Edits to a minibinder directed at the transcriptional regulatory protein pcoR

Target, pcoR from Gammaproteobacteria: MQRILIVEDEQKTGRYLQQGLVEEGYQADLFNNGRDGLGAASKGQYDLIILDVMLPFLDGWQIISALRESGHEEPVLFLTAKDNVRDKVKGLELGADDYLIKPFDFTELVARVRTYCAGHARRPQQSAPSPI

Starting binder, 89 residues: MSEEDRELARQLIRVLERFLRRLERMIRDPRLSPSVRARAQADYIIAQELLRSLKRFAGSDDGDDDEEELYELAEKVADLILRFARAIQ

This is the structural model for those sequences.
């Protein structure tokens, strides 16, 4: 069972994501603040991290920076409130893999999740680092 | 050009240069499928053109009227990189 970390402080959005992904057959851990989210990501082995940009205590930018600096390379999908090119560029510079703009269709979310969690069926070169 | 816009331009150049280095490695990696390498080759050409446009933009002085062009370049850079990531899965 593939494991997904969700870091999202909006209760409705977090539960929507978690419940929907569980119904699709994933294990989904939900945290509602950046500090606890970073702690979980640092200790757990997740197949994908879904990360809101705006979070209390540590924001999404700080979390991805800390994860990449400590050698975590799990795929990161950012959630953003607007199609804001400055945020997209910043996230790409910090090592994010993709974005999803709120509000989003659950079908679009699942497509992204399947894409980034499908590593076993189409295994890339394991030691080919490629932070953008 | 405002300082925020100068920072965006610097970020775009850094992001594109890192992307180009990644594409170069992928083009030469025999473990990757031919279709992935071919896509990396195609997008390398596009990324180089965008980088040249950004450097010409950054080398020309200035004026607030350049802001719209900078944001268009930013969108093209982000779209290129994200489309590439989705295409090679």
């Amino acid at each position: 069972m593939q494991r997904i970390l969700i870091v999202e402080d909006e209760q409705k959005t977090g539960r929507y994501l978690q419940q929907g992904l569980v119904e699709e057959g994933y294990q989904a851990d939900l945290f509602n603040n950046g500090r606890d989210g970073l702690g979980a990501a640092s200790k757990g082995q997740y197949d994908l991290i879904i990360l809101d940009v705006m979070l209390p205590f540590l924001d999404g930018w700080q979390i991805i920076s800390a994860l990449r600096e400590s050698g975590h390379e799990e795929p990161v999908l950012f959630l953003t409130a607007k199609d804001n090119v400055r945020d997209k560029v910043k996230g790409l510079e910090l090592g994010a893999d993709d974005y999803l703009i709120k509000p989003f269709d659950f079908t679009e979310l699942v497509a992204r999740v399947r894409t980034y969690c499908a590593g076993h069926a189409r295994r890339p070169q394991q030691s080919a680092p490629s932070p953008i | 050009m405002s300082e925020e816009d100068r920072e965006l331009a610097r970020q775009l150049i850094r992001v594109l240069e890192r992307f180009l280095r990644r594409l170069e490695r992928m083009i030469r990696d025999p473990r990757l499928s031919p279709s992935v390498r071919a896509r990396a080759q195609a997008d390398y050409i596009i990324a180089q053109e965008l980088l040249r446009s950004l450097k010409r933009f950054a080398g020309s002085d200035d004026g607030d009227d350049d802001e719209e062009e900078l944001y268009e370049l930013a969108e093209k850079v982000a779209d290129l990189i994200l489309r590439f990531a989705r295409a090679i899965q």

The site centred on a target helix bearing V85, R86, K88, V89, L92 and E93, and extended to strand residues D98 and Y99 and to R112, T115 and Y116 on another helix. It offered a hydrophobic strip bordered by charges. All structures and binding effects described here were predicted computationally, and none was measured.

In the starting design, which was the first lead, binder helix 1 laid L8, L12 and V15 over target V89 and L92. Its E4 and D5 engaged target R86, while Q11, R14 and R18 gathered around target E93. On binder helix 3, Y71, A74 and E75 surrounded target V85, I81 and L82 met target L92, and R86 paired with target D98. Edits always refer to binder positions.

1. R25S+R31K+L32E+I88E ranked about level with the starting design and was not kept. None of the four original residues had held a steady contact with the target. E88, on helix 3, gained a salt bridge to target R123, which E32 also brushed, while S25 and K31 made no lasting contact. An extra charge pair outside the main site thus brought no net gain in this combination.

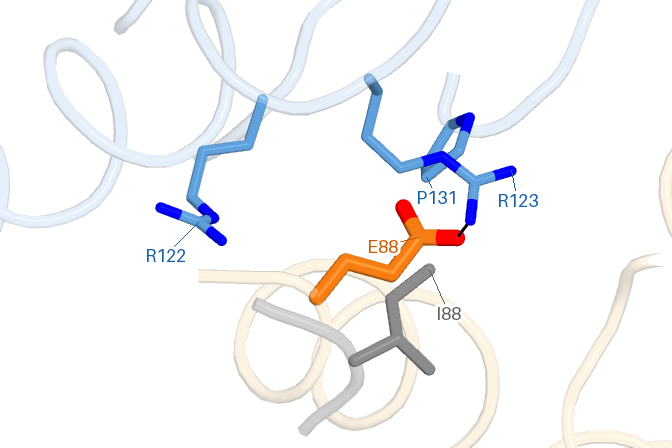
The I88E edit is shown with target R122, R123 and P131, with the old side chain in gray, the new one in orange and target residues in blue. Only one of the repeated predictions is pictured each time, with dashes for its possible hydrogen bonds; some don't hold up in repeat predictions, and the text doesn't count them.

2. V15T+A78E+I81F was far less likely to bind, by the model, and could not be placed reliably on the target. V15 had rested against target L92 and E93, I81 against L92, and A78 had grazed K88 and L92. The variant brought a hydroxyl, a charge and a larger ring to the same greasy patch, and any of them could have been responsible.

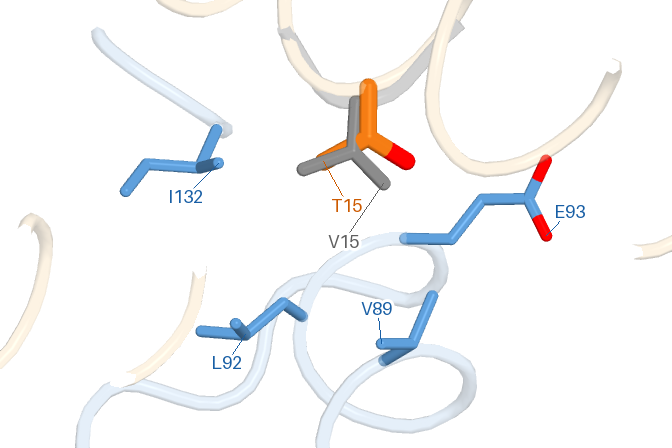
V15T is shown near target V89, L92 and E93, with the variant overlaid on the earlier design's pose.

3. R25Q left computed binding essentially unchanged, so the starting design remained the current lead. Neither side chain at this helix 1 position held on to the target. The pose shifted and binder R18 stopped packing against target E93, with no evident cost.

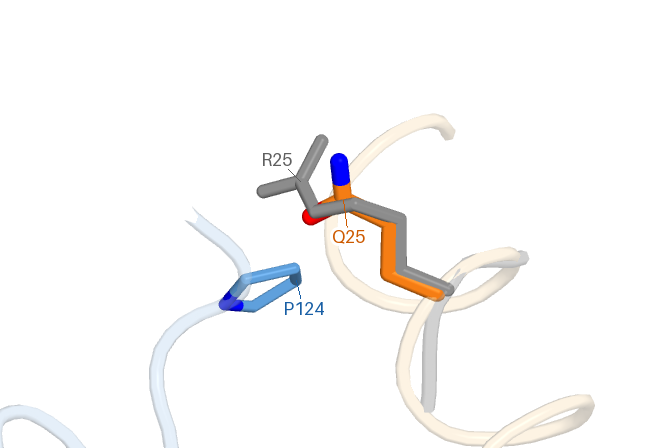
R25Q is shown with target P124, with the old binder overlaid on the new pose.

4. With L12N+R14L+Y71F+Q89E, computed binding went down sharply and no dependable pose emerged. L12 had covered target V89, R14 had formed a salt bridge with target E93, Y71 had lain on target V85 and hydrogen-bonded to target R86, and Q89 had leaned on target T115. The edits removed a hydrophobic side chain, a positive charge and a hydroxyl from the interface and added an acid, so the loss could not be assigned to one of them.

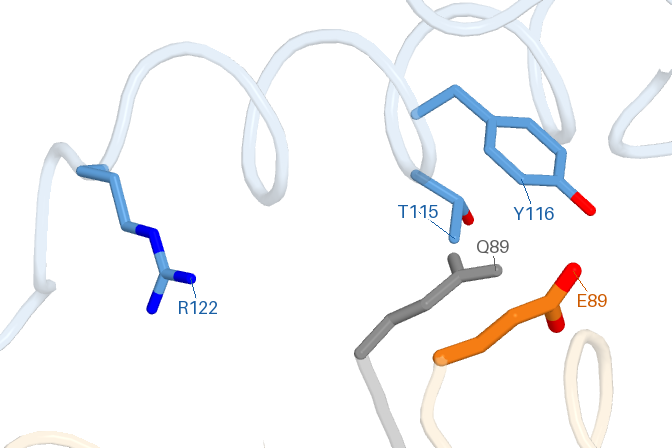
Q89E is shown beside target T115, Y116 and R122.

5. R56A+Y71L+Q89N ranked higher and became the current lead. Position 56, on helix 2, was out of contact before and after. L71 only skimmed target V85 and R86, giving up the tyrosine's hydrogen bond, but binder E67 now formed a salt bridge with target R86. At the binder's C-terminus, N89 packed against target Y116 as well as T115. The smaller residue at 71 may have let the arginine settle differently, although no edit was tested alone.

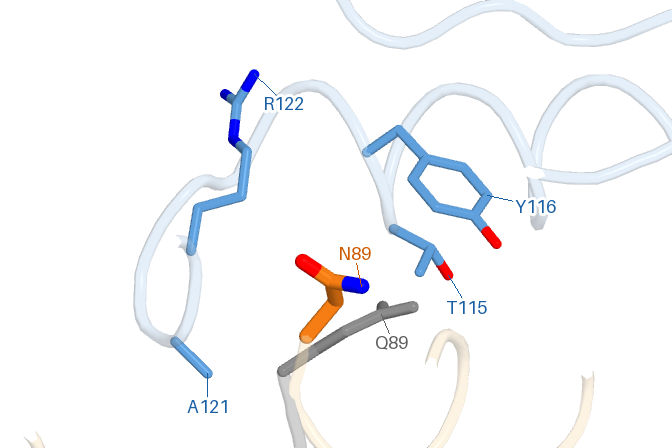
Q89N is shown among target T115, Y116, A121 and R122.

6. R86Q made the binder less likely to bind, by the model, and was dropped. This helix 3 arginine had formed a salt bridge with target D98 while sitting close to the like-charged target R112. Glutamine lost the bridge and merely brushed R112. The pairing with D98 was apparently worth more than relief from the nearby positive charge.

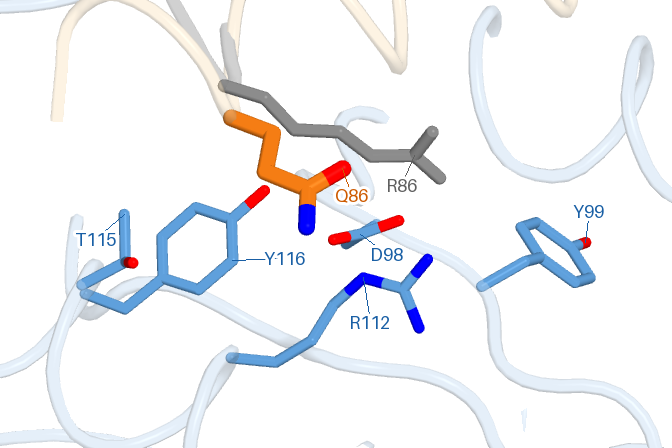
R86Q is shown with target D98, Y99, R112, T115 and Y116.

7. M26V+R31M+A74E ranked far below the current lead and had no trustworthy pose. M26 had been clear of the target, and R31 had only grazed target P124, whereas A74 had sat directly on target V85. A long, charged side chain forced against that valine was the likeliest cause, though the other edits were not excluded.

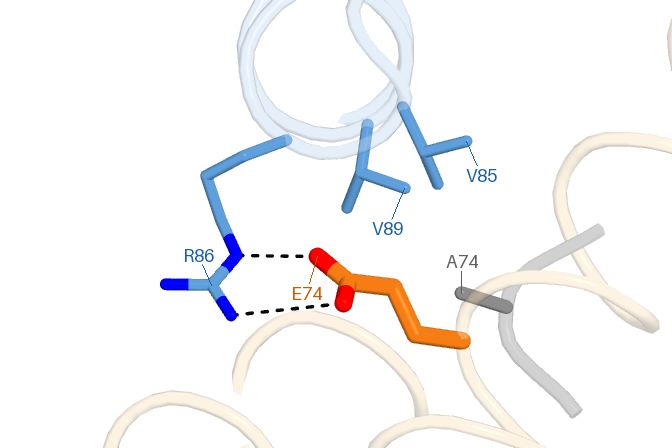
A74E is shown facing target V85, R86 and V89.

8. L71W sent computed binding down steeply. The tryptophan packed on target V85 and R86, where leucine had made only light contact, but two salt bridges disappeared: binder E67 to target R86 and binder E75 to target K88. The bulky ring probably disturbed the seating of this end of helix 3, so more contact at one position did not mean a better overall fit.

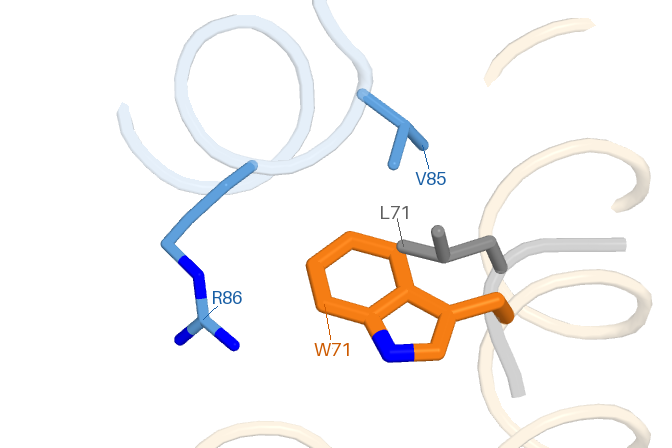
L71W is shown against target V85 and R86.

9. L12Y+V15L+A74G was much less likely to bind, by the model, and its position on the target was uncertain. The first two edits enlarged helix 1 side chains that had fitted against target V89, L92 and E93. The third removed the methyl group resting on target V85 and introduced glycine, which tends to weaken helices. Crowding, lost packing or both could have accounted for the result.

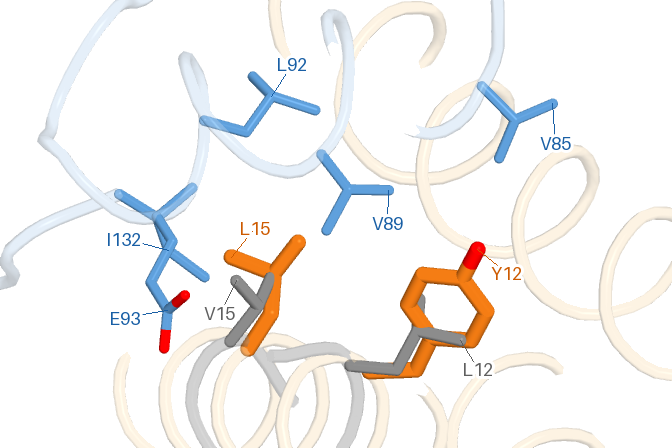
V15L and L12Y are shown with target V85, V89, L92 and E93.

10. E4I+A74E+E75L+A85V also ranked far lower, again without a reliable pose. E4 had made a hydrogen bond involving the backbone with target R86, and A85 had lightly touched target D97 and Y116. A74 and E75 had both packed on target V85, with E75 also bridging to target K88. The recurrence of A74E strengthened the suspicion raised by variant 7 without isolating that edit.

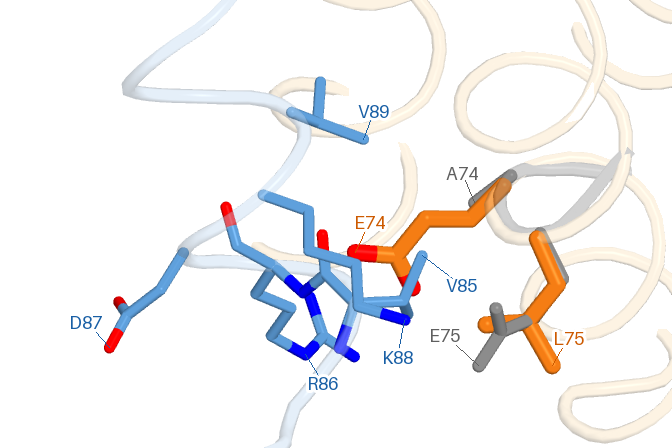
A74E and E75L are shown near target V85, R86, K88 and V89, with the variant overlaid on the earlier design's pose.

11. A78V raised computed binding and was carried forward. Alanine, in the middle of helix 3, had packed on target K88 alone, whereas valine reached target L92 too. The gain came even though binder E75 lost its salt bridge to K88 and binder L82 its contact with L92. A modestly larger hydrophobic group presumably filled spare room between the leucine and the lysine's aliphatic stem.

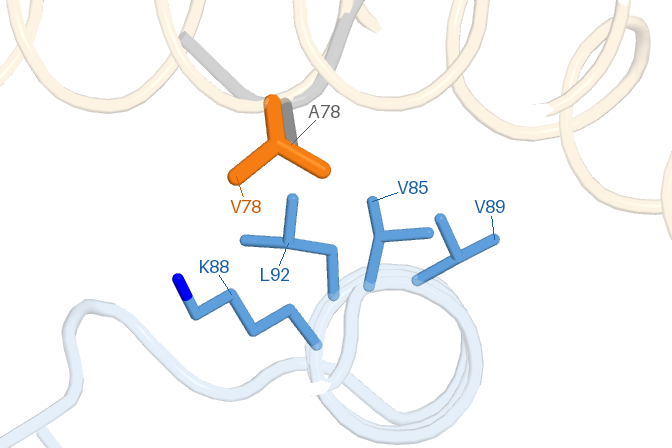
A78V is shown with target V85, K88, V89 and L92.

12. S33N+E67I ranked about the same as the current lead and was not adopted. Loop position 33 stayed away from the target. I67 gave up the salt bridge to target R86 and kept only a glancing contact. That bridge therefore seemed dispensable, perhaps because binder E4 and D5 also served the same arginine.

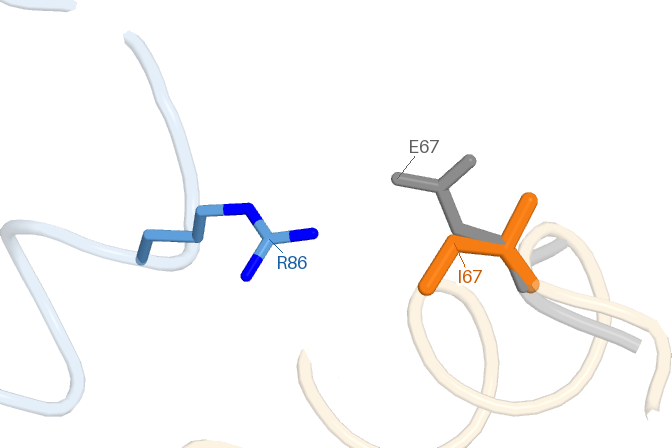
E67I is shown next to target R86.

13. L32N+A85G was more likely to bind, by the model, and took over as the current lead. N32 lost the faint contact that the loop leucine had made with target P124, and G85, on helix 3, touched target Y116 as lightly as alanine had. The contacts did not explain the improvement.

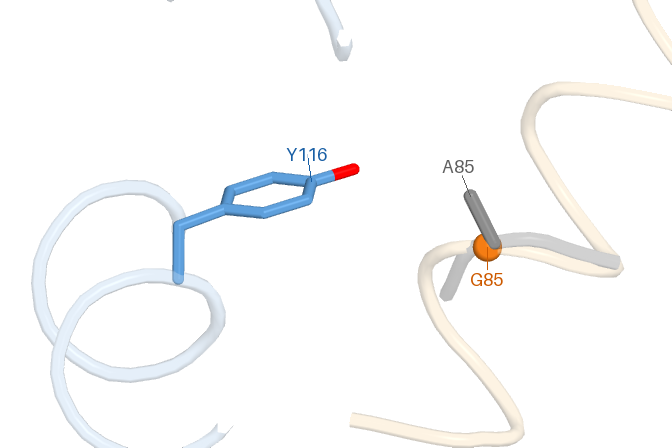
A85G is shown beside target Y116.

14. Computed binding went up with M26A+P30R+L82V+R83N, and all four edits were retained. Positions 26, 30 and 83 had no steady target contact in either form. L82 had by now come to lie on target D98 and Y99, whereas V82 packed on L92 and Y99, a more hydrophobic pair. Binder V78 additionally reached target V89, and binder E75 regained its bridge to target K88, although binder V15 lost contact with L92. Closer seating of helix 3 around the shorter residue at 82 was a plausible but unisolated explanation.

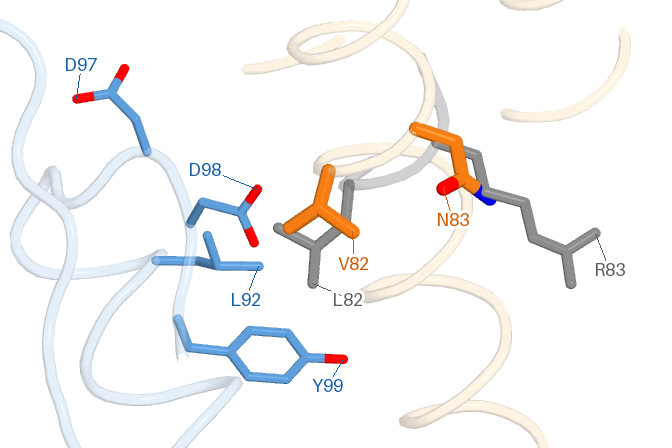
L82V and R83N are shown with target L92, D97, D98 and Y99.

15. V78N ranked far lower than the current lead. Asparagine still packed on target K88, V89 and L92, and even added a hydrogen bond to the backbone of target V85. Burying a polar amide in this greasy pocket probably cost more in lost hydration than the bond repaid, in keeping with the benefit of valine in variant 11.

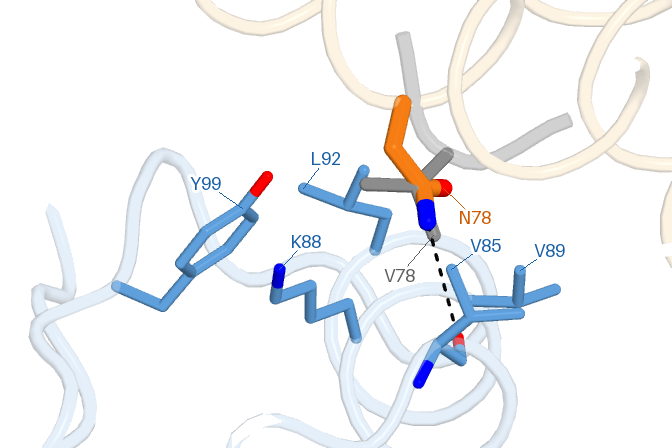
V78N is shown among target V85, K88, V89, L92 and Y99.

16. I45V+V82L+G85N produced no clear change in computed binding and was not kept. Position 45, on helix 2, made no steady contact. N85 hydrogen-bonded to the backbone of target D97 and packed on target Y116, while binder R31 and N89 picked up target P124 and G119, respectively. However, L82 traded target L92 and Y99 for D98, and the contacts of binder E75 with K88 and binder V78 with V89 were lost. Gains at the rim may have offset losses at the centre.

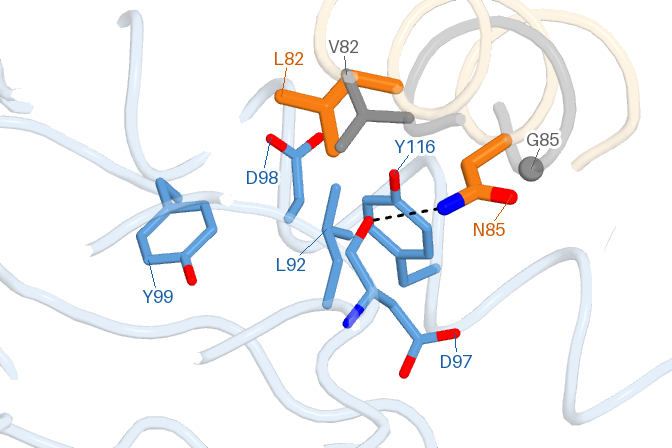
V82L and G85N are shown with target L92, D97, D98, Y99 and Y116.

The best design overall was variant 14, which ranked far above the start and had a confidently predicted interface. It carried M26A+P30R+L32N+R56A+Y71L+A78V+L82V+R83N+A85G+Q89N.

Final binder: MSEEDRELARQLIRVLERFLRRLERAIRDRRNSPSVRARAQADYIIAQELLRSLKAFAGSDDGDDDEEELLELAEKVVDLIVNFGRAIN

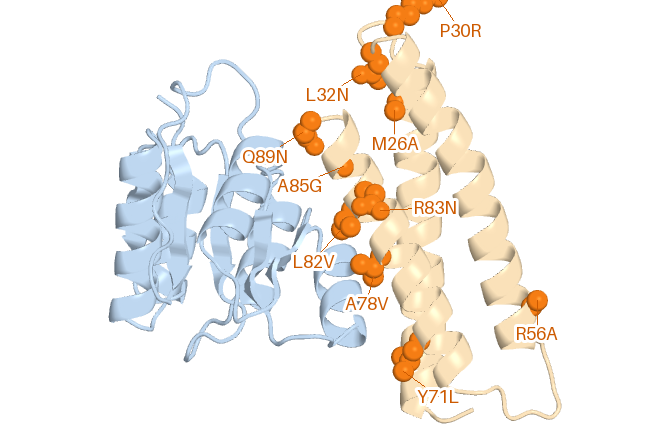
The whole final complex is shown with the target in pale blue, the binder in pale orange and the side chains that differ from the start as orange spheres.

The predictions favored a binder that covered target V85, V89 and L92 with small to medium hydrophobic side chains. Valine at binder position 78 had the clearest support, alongside L8, L12, L71, A74, I81 and V82. Around this core they favored binder R86 opposite target D98. The final design also kept acids facing target R86 and K88, placed Q11, V15, R14 and R18 around target E93, and rested N89 on target T115 and Y116, though these were not tested singly.

The predictions disfavored a polar residue at binder position 78, tryptophan at 71 and glutamine at 86. Changes at 12, 15 and 74 also called for caution, although they were tried only in combinations. Variants that added polar contacts at the rim brought no net predicted gain, and a close hydrophobic fit at the centre appeared to matter more.